Mutations in a minibinder against general stress protein 69

The target is general stress protein 69, a bacterial protein, and the sequence used here may be just one domain of it. The site is built largely from loops, with helices and a little strand contributing, and it mixes acidic and basic side chains with small residues and exposed backbone.

Target sequence: MIDLASQPLGFGAFKIGRNQKIKYPTAYDLPSEAESARLLNAVLDLGIGYIDTAPAYGLSEERIGQGISHRRQEYILSTKVGEQFIDGESHYDFSAPSINASLDRSLALLQTDYLDIVLIHSSANDVEVLQQTDVVEVLQQRKAKGDIGAIGLSGKTIEAATLSLEWADLLMVEYHLEDRSHEPVILEASKRGMPVVVKKGLSAGHLSPREAIRFLFSNPYVTSLVVGSLNLEHLQQNLTLARQLGEETCLPKKPAYPSPERSPWDQDDPTCT

The binder has 74 residues and meets the site with two helices, the second providing most of the interface.

Starting binder sequence: MTTEEKIQTVKNASETVLAPKTAVKARVKYLKKTGGDKKLIIDLEQIADDYDEILDELSEIHYTLEDQLERENQ

Co-folded model of the target and the binder:
Amino acid sequence: MIDLASQPLGFGAFKIGRNQKIKYPTAYDLPSEAESARLLNAVLDLGIGYIDTAPAYGLSEERIGQGISHRRQEYILSTKVGEQFIDGESHYDFSAPSINASLDRSLALLQTDYLDIVLIHSSANDVEVLQQTDVVEVLQQRKAKGDIGAIGLSGKTIEAATLSLEWADLLMVEYHLEDRSHEPVILEASKRGMPVVVKKGLSAGHLSPREAIRFLFSNPYVTSLVVGSLNLEHLQQNLTLARQLGEETCLPKKPAYPSPERSPWDQDDPTCT
Amino acid sequence: MTTEEKIQTVKNASETVLAPKTAVKARVKYLKKTGGDKKLIIDLEQIADDYDEILDELSEIHYTLEDQLERENQ
């Protein structure tokens, strides 16, 4: 298993499998199978060794299996369970039979017998999912069987992320200057040696992409950022910047941006710049 | 339009999209706190995710315009 800390930038594979803007019946809204394969191989050629996908990403898992499964040893492969995208809608099922079927389908589509990371892909009710379903137990059983290397949560709430400190190998959280609410749980995960992966880190509307990345890596407890871009030049620039910033934060530094003294949860932090 | 004006236009568009996303997330937080309908909460979170995809596309446009501006200044 490739060390996740050596991969400060991961490729999020949403755009090769799903176009949330309906509906042109043409390939223009979504890369072709051949275009997806070319892009995926170019991503690995750039030195990005972390690929994130999910069953909810339409054709994404199939495209990854077809395009780069012959290079399986070159990347950390992350997928998710609990959400599927069917007929333009998200459907959630966290029952043991559904989670097992989802994992078996993912292994088949990704053309591998091993998943480095599996995340619970939760909705607004992520605390209820963790407390009232068997999903964590099923993931633990598949990890013990050897099908999965690491398990975690890609959730919505700070409460669910906090609960997951007791069972998860890693967390995937939304984090950017416009939503710093996960900072306390990011710190706590770091104290436990638990990697933290950031999703939606470029969704800070007033920051340029480079400013958004600099903010994220000013927090020394962030392990990796996942970005979904079909533009290889942007991916290269993001990778170069993330590697530079990761090397600068090998040891904890003073934050460039003030953090809340405690985790107040009571309001959004205003943007300072 | 100059490239600088285009960049400002994209930043303004991004801020315009961020406002309704923030409002939807605040409404979801309220519904969770007050025991609101679970299906409505899920549906509204999907709307917030859709806004995130729009912001991501705007970010790509912003990136491309910054590259263009850099080339123009060489």

Every structure and binding outcome described here is a computational prediction, with nothing measured. Each mutant is made from the running best, initially the starting binder, and compared with it.

The first change to the binder is L18Y, and the predicted outcome for binding is no real change. Leu18, in the first helix, rests against the target's Glu178. Tyrosine keeps that contact and also reaches the target's His176 and Gly205, so there seems to be room for a ring but little reward for it. Leucine stays.

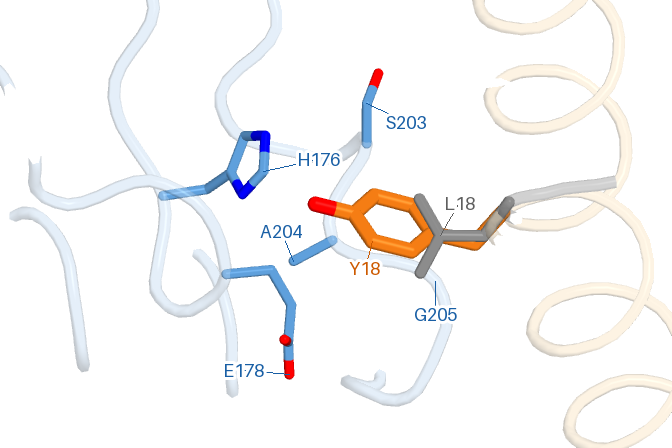
L18Y beside target His176, Glu178 and Gly205, with the old side chain in gray, the new one in orange and target residues in blue. In every panel, a dashed line is a polar contact in that particular model; the text follows the consensus of the predictions, so the two can differ.

When K29L and H62Y are modeled together, the stability of the complex is essentially unaffected. Position 29, in the binder's first helix, makes no lasting contact as either lysine or leucine. In the second helix, His62 lies against the target's Ser208 and Pro209, and tyrosine extends that contact to Leu207. Neither mutation is kept.

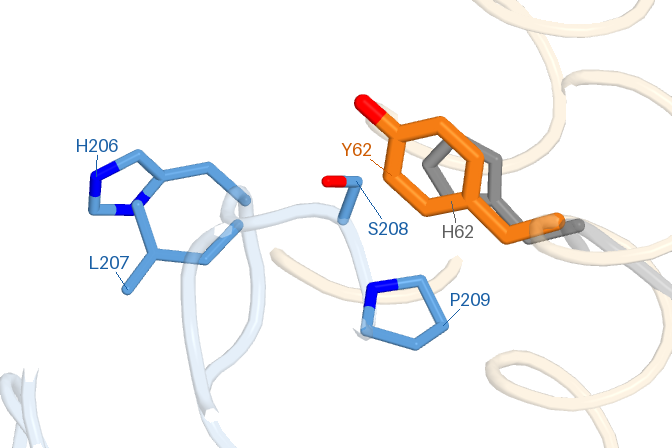
H62Y beside target His206, Leu207, Ser208 and Pro209.

My read on D49Y with E66T is a predicted loss in affinity. Both sit in the binder's second helix, where Asp49 forms salt bridges with target Lys156 and Lys200, and Glu66 with target Arg210. The mutant cannot be placed reliably, so its contacts are unknown. Removing acids that face basic residues is a plausible cause, though I cannot divide the blame between them. Both acids stay.

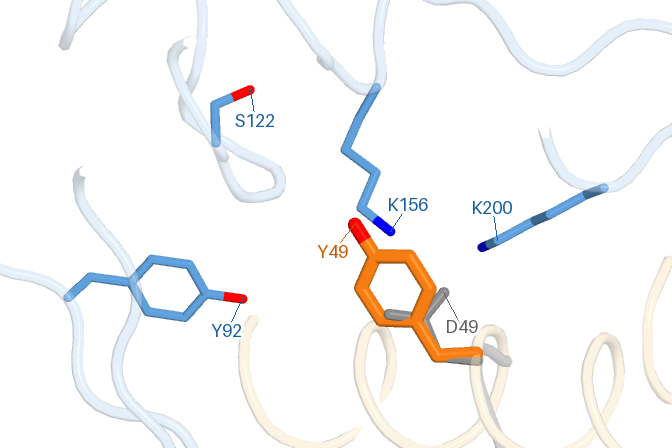
D49Y laid onto the earlier design's pose, with target Tyr92, Ser122, Lys156 and Lys200.

For H62K, the model reports largely unaltered binding. The histidine's packing against target Ser208 and Pro209 gives way to hydrogen bonds from lysine to the backbone of Gly205 and Leu207. The binder's Glu15 also engages target Gly205 and the His206 backbone, but comes close to the like charge of Glu178. These gains and costs may cancel, and the mutation is set aside.

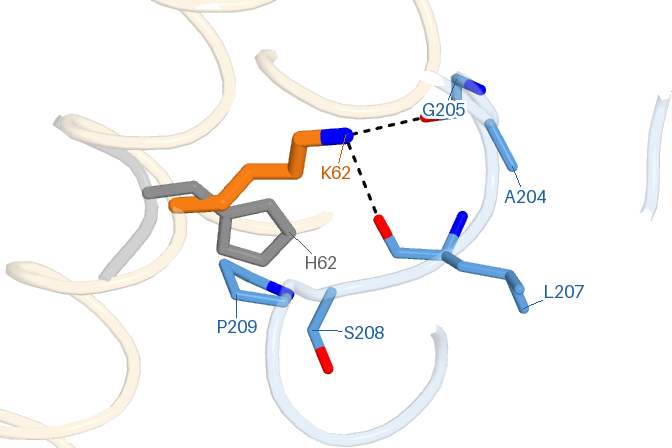
H62K among target Gly205, Leu207, Ser208 and Pro209.

The binder next receives E60A, and the predicted outcome is a decline in binding. Glu60, in the second helix, lies against the target's Ser229 and hydrogen bonds to both Ser229 and His234. Alanine's methyl group cannot make those bonds, which probably explains the decline, although the mutant's placement is too uncertain to inspect. Glutamate is retained.

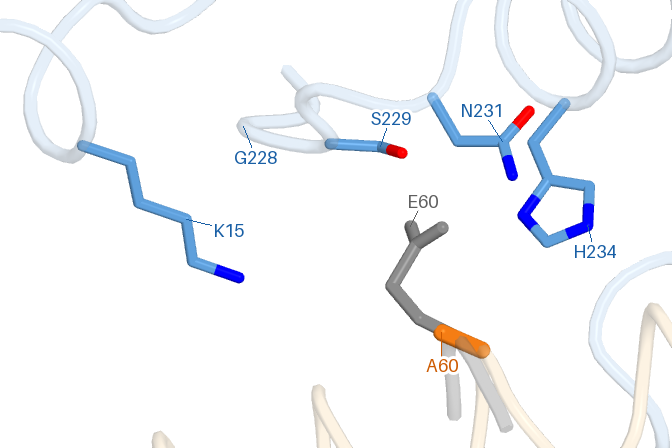
E60A near target Lys15, Ser229, Asn231 and His234.

When Y63H is modeled, the complex is greatly stabilized. Tyr63, in the binder's second helix, contacts target Pro209, Arg210, His234, Gln237 and Asn238, hydrogen bonding to Gln237 and Asn238. Histidine keeps just the packing with Pro209 and His234 and the bond to Gln237, and binder Glu66 loses its salt bridge to target Arg210. The contacts alone do not explain so large a gain; perhaps the smaller ring fits with less strain. This mutant becomes the running best.

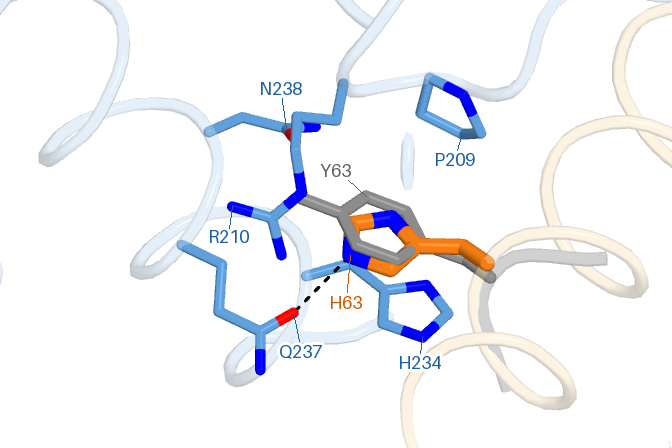
Y63H among target Pro209, Arg210, His234, Gln237 and Asn238.

I read D52S as making no real difference to predicted affinity. Asp52, in the binder's second helix, pairs with the target's Lys200 but also sits near its acidic Glu174. Serine still touches Lys200 while giving up both the attraction and the repulsion, which may be an even trade. The running best is unchanged.

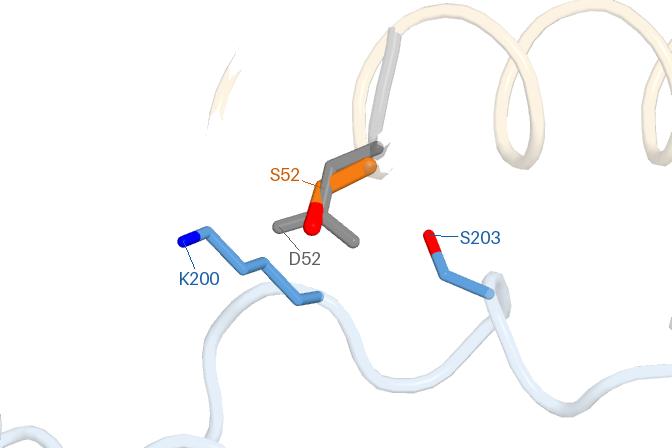
D52S beside target Lys200 and Ser203.

The model's result for D50Q is much the same binding as before. Asp50, in the second helix, only grazes the target's Lys21 and Ile22. Glutamine hydrogen bonds to the backbone of that lysine and leans on target Lys23. Elsewhere, binder Glu57 meets target Ala27 and binder Asp67 pairs with target Arg210. The added contacts bring no evident benefit, and the mutation is not kept.

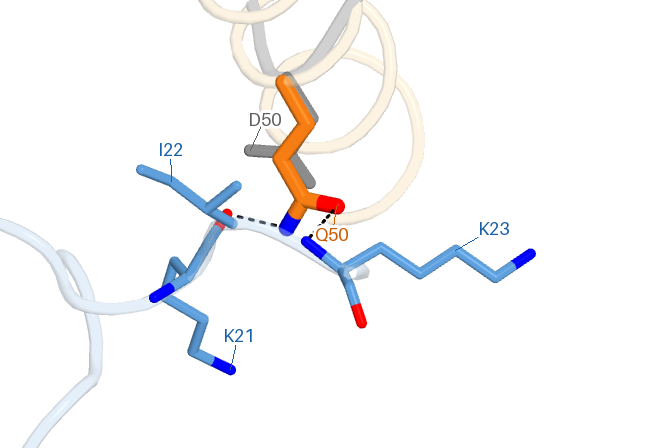
D50Q beside target Lys21, Ile22 and Lys23.

Another change is made, H63L, and predicted binding declines. Leucine packs against target Pro209 and His234 as histidine does, but cannot hydrogen bond to Gln237. The binder's Glu60 gains packing with target His234 and its Glu66 regains target Arg210, without making up the difference. Since tyrosine also bonds to Gln237 yet trails histidine, I infer that this spot prefers a side chain both compact and polar. His63 stays.

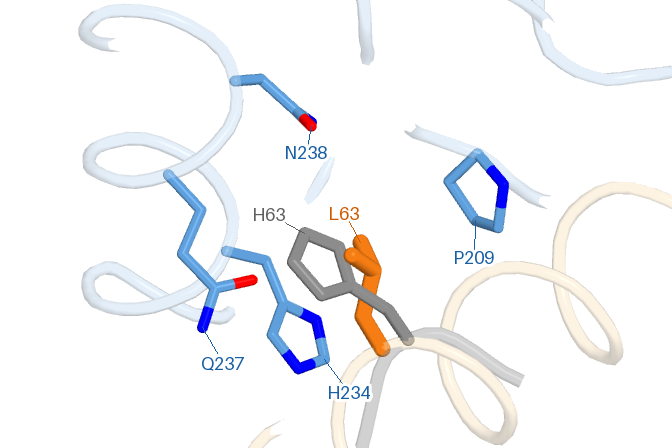
H63L among target Pro209, His234, Gln237 and Asn238.

With H62W, the modeled complex is stabilized. Tryptophan keeps histidine's contacts with target Ser208 and Pro209 and adds Leu207. The binder's Leu18 now reaches target Gly205 and His206, while its Lys11 leaves His206. Tyrosine at 62, tried alongside K29L, touches the same residues without a gain, so the broader indole surface may matter, although that earlier mutant also lacks His63. Trp62 is carried forward.

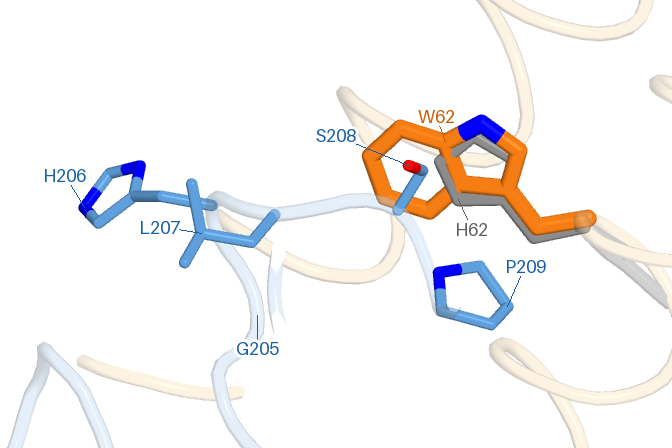
H62W along the target stretch from Gly205 to Pro209.

My read on D52S combined with D67N is a predicted gain in affinity. Ser52 gives up the aspartate's charge interactions with target Lys200 and Glu174, and a backbone hydrogen bond forms with target Ser203. Late in the binder's second helix, Asp67 pairs with target Arg210 and bonds to Gln237, but lies near acidic Glu233. Asparagine hydrogen bonds to Arg210 and Gln237 without that repulsion. D52S alone is neutral in an earlier background, which points toward D67N or the combination without settling it. Both join the running best.

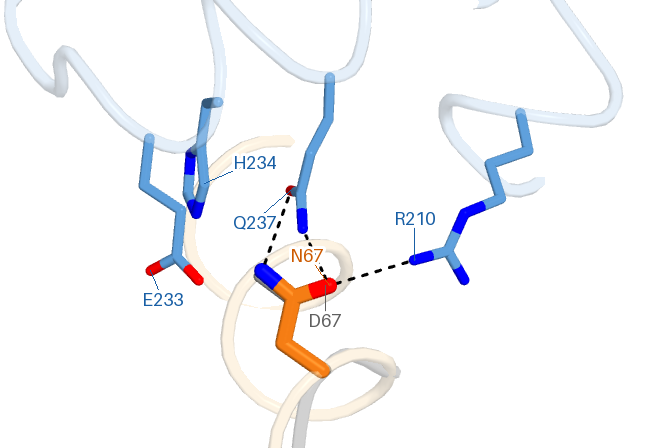
D67N among target Arg210, Glu233, His234 and Gln237.

For K25Q with N67L, the model gives impaired binding. Lys25, in the binder's first helix, forms salt bridges with target Glu174 and Asp179, whereas glutamine finds no stable partner. Leu67 lies against target Glu233 and Gln237 but lacks asparagine's hydrogen bonds, and binder Glu66 loses its pairing with target Arg210. Either mutation could be responsible, since each removes polar interactions from a charged surface. Both are dropped.

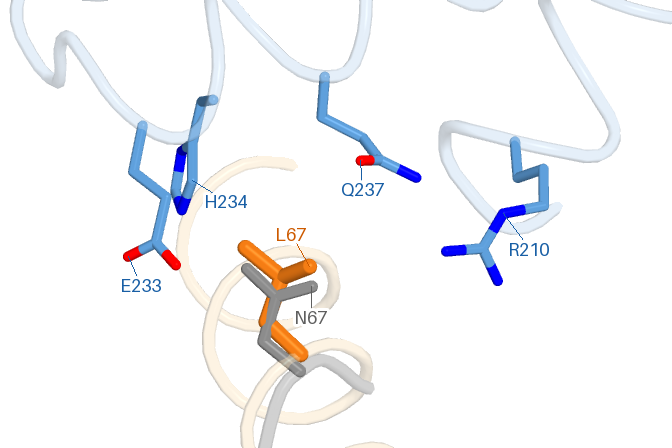
N67L among target Arg210, Glu233, His234 and Gln237.

I41M and E45D are introduced together, and the predicted outcome is an improvement in binding. Early in the binder's second helix, Ile41 scarcely reaches target Ala124, while the longer methionine settles against Ala124 and Asn125. Glu45 simply touches Ala124; the shorter aspartate keeps that contact, hydrogen bonds to target Ser123, and packs and forms a salt bridge with target Lys156. The binder's Lys32 shifts from target Ala124 to Thr157, and its Ile42 and Ser52 meet target Ser123 and Lys200, respectively. The helix appears to seat better against these loops, though neither mutation can be credited alone. Both are carried forward.

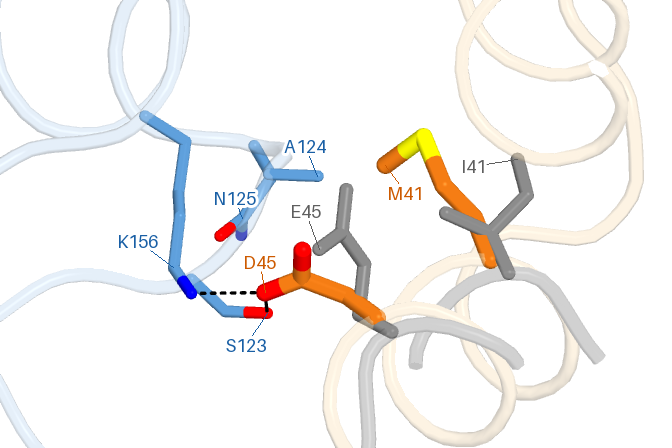
E45D and I41M beside target Ser123, Ala124, Asn125 and Lys156.

When K32A is modeled, the complex is about as stable as before. Lys32, in the binder's first helix, rests on target Thr157, whereas alanine touches Ala124. Binder Gln46 gains a hydrogen bond to target Ser90, while binder Ile42 and Asp45 lose their packing with target Ser123 and Ala124. The long side chain looks dispensable, but the running best keeps it.

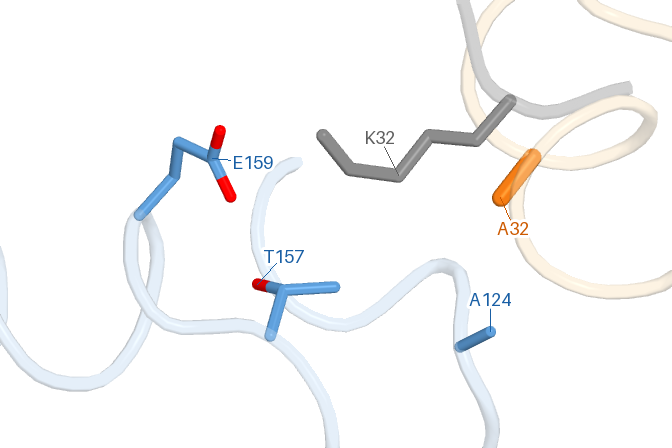
K32A near target Ala124, Thr157 and Glu159.

For K32S with E70F, I see no real difference in predicted affinity. Ser32 trades target Thr157 for Ala124, touching it and bonding to its backbone, and binder Ile42 and Asp45 lose the same packing as with alanine. Near the end of the second helix, Phe70 gives up Glu70's salt bridge to target Arg210 and finds no lasting replacement. That bridge may matter little, unless the serine compensates. Neither mutation is kept.

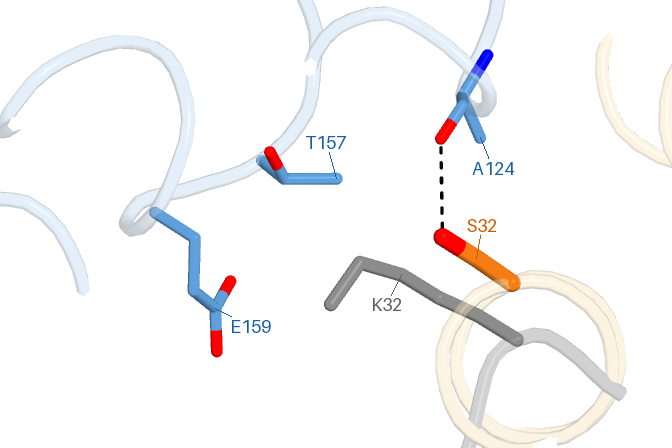
K32S near target Ala124, Thr157 and Glu159.

The model's output for K32R is essentially unaltered binding. Arginine keeps lysine's contact with target Thr157 and adds a salt bridge to Glu159. Surface ion pairs often barely repay the cost of displacing water, which may apply here, and all the residues tried at this position fare alike. Lysine remains.

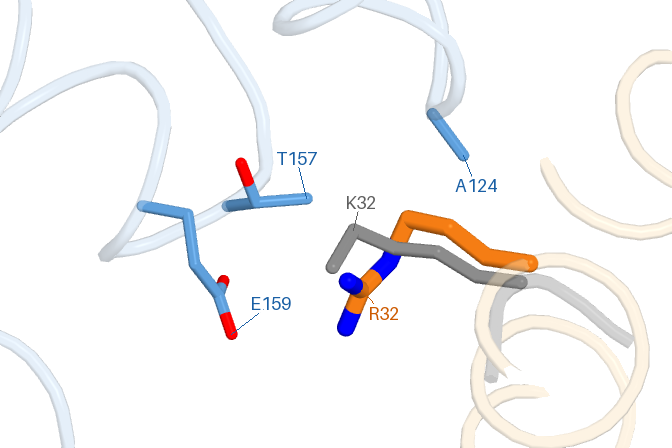
K32R near target Ala124, Thr157 and Glu159.

The binder is given L55K, and the expected outcome is weaker binding. Leu55, midway along the second helix, sits against target Ser203. Lysine keeps that contact, bonds to the Ser203 backbone and pairs with target Glu178. However, binder Leu18 loses target His206, and binder Ser52 loses its backbone hydrogen bond with Ser203. I suspect that a charge is costly to accommodate here and disturbs its neighbors. Leucine stays.

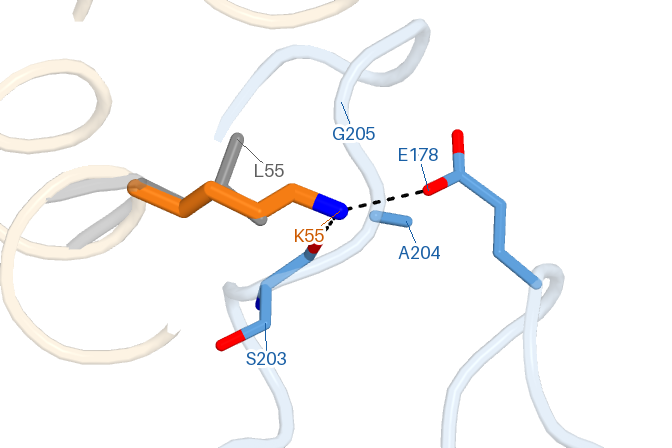
L55K among target Glu178, Ser203, Ala204 and Gly205.

The best design overall carries I41M, E45D, D52S, H62W, Y63H and D67N. It is predicted to bind far better than the starting binder, and its interface is modeled with confidence.

Final binder sequence: MTTEEKIQTVKNASETVLAPKTAVKARVKYLKKTGGDKKLMIDLDQIADDYSEILDELSEIWHTLENQLERENQ

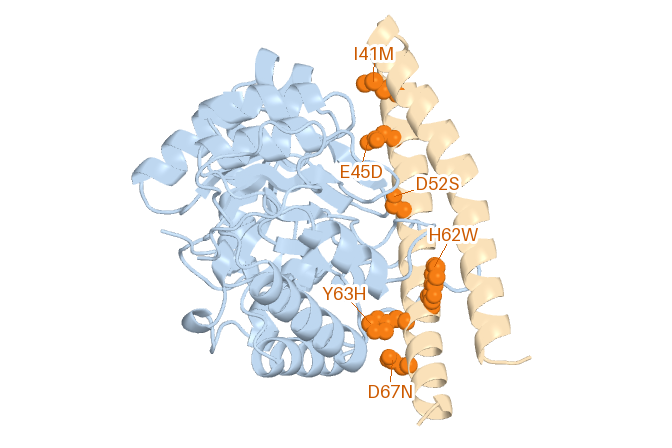
The whole final complex, with the target in pale blue, the binder in pale orange and the side chains that differ from the start as orange spheres.

The predictions favor a binder whose second helix carries most of the interface. The clearest preferences are histidine at 63, against target Pro209, His234 and Gln237, and tryptophan at 62, across target Leu207 to Pro209. They also favor a hydrogen-bonding glutamate at 60 and a nonpolar leucine at 55. Methionine at 41 with aspartate at 45 is supported as a pair, as are the neutral polar residues serine at 52 and asparagine at 67, each replacing an acid that faces mixed charges. Paired mutations also suggest keeping complementary charges: binder Lys25 toward target Glu174 and Asp179, binder Asp49 toward target Lys156 and Lys200, and binder Glu66 toward target Arg210.

Binder positions 18, 32 and 50 tolerate the residues tried, with no predicted reward for extra contacts. The models argue against tyrosine or leucine at 63, alanine at 60 and lysine at 55, and against stripping out polar side chains that already have well-matched partners on the target.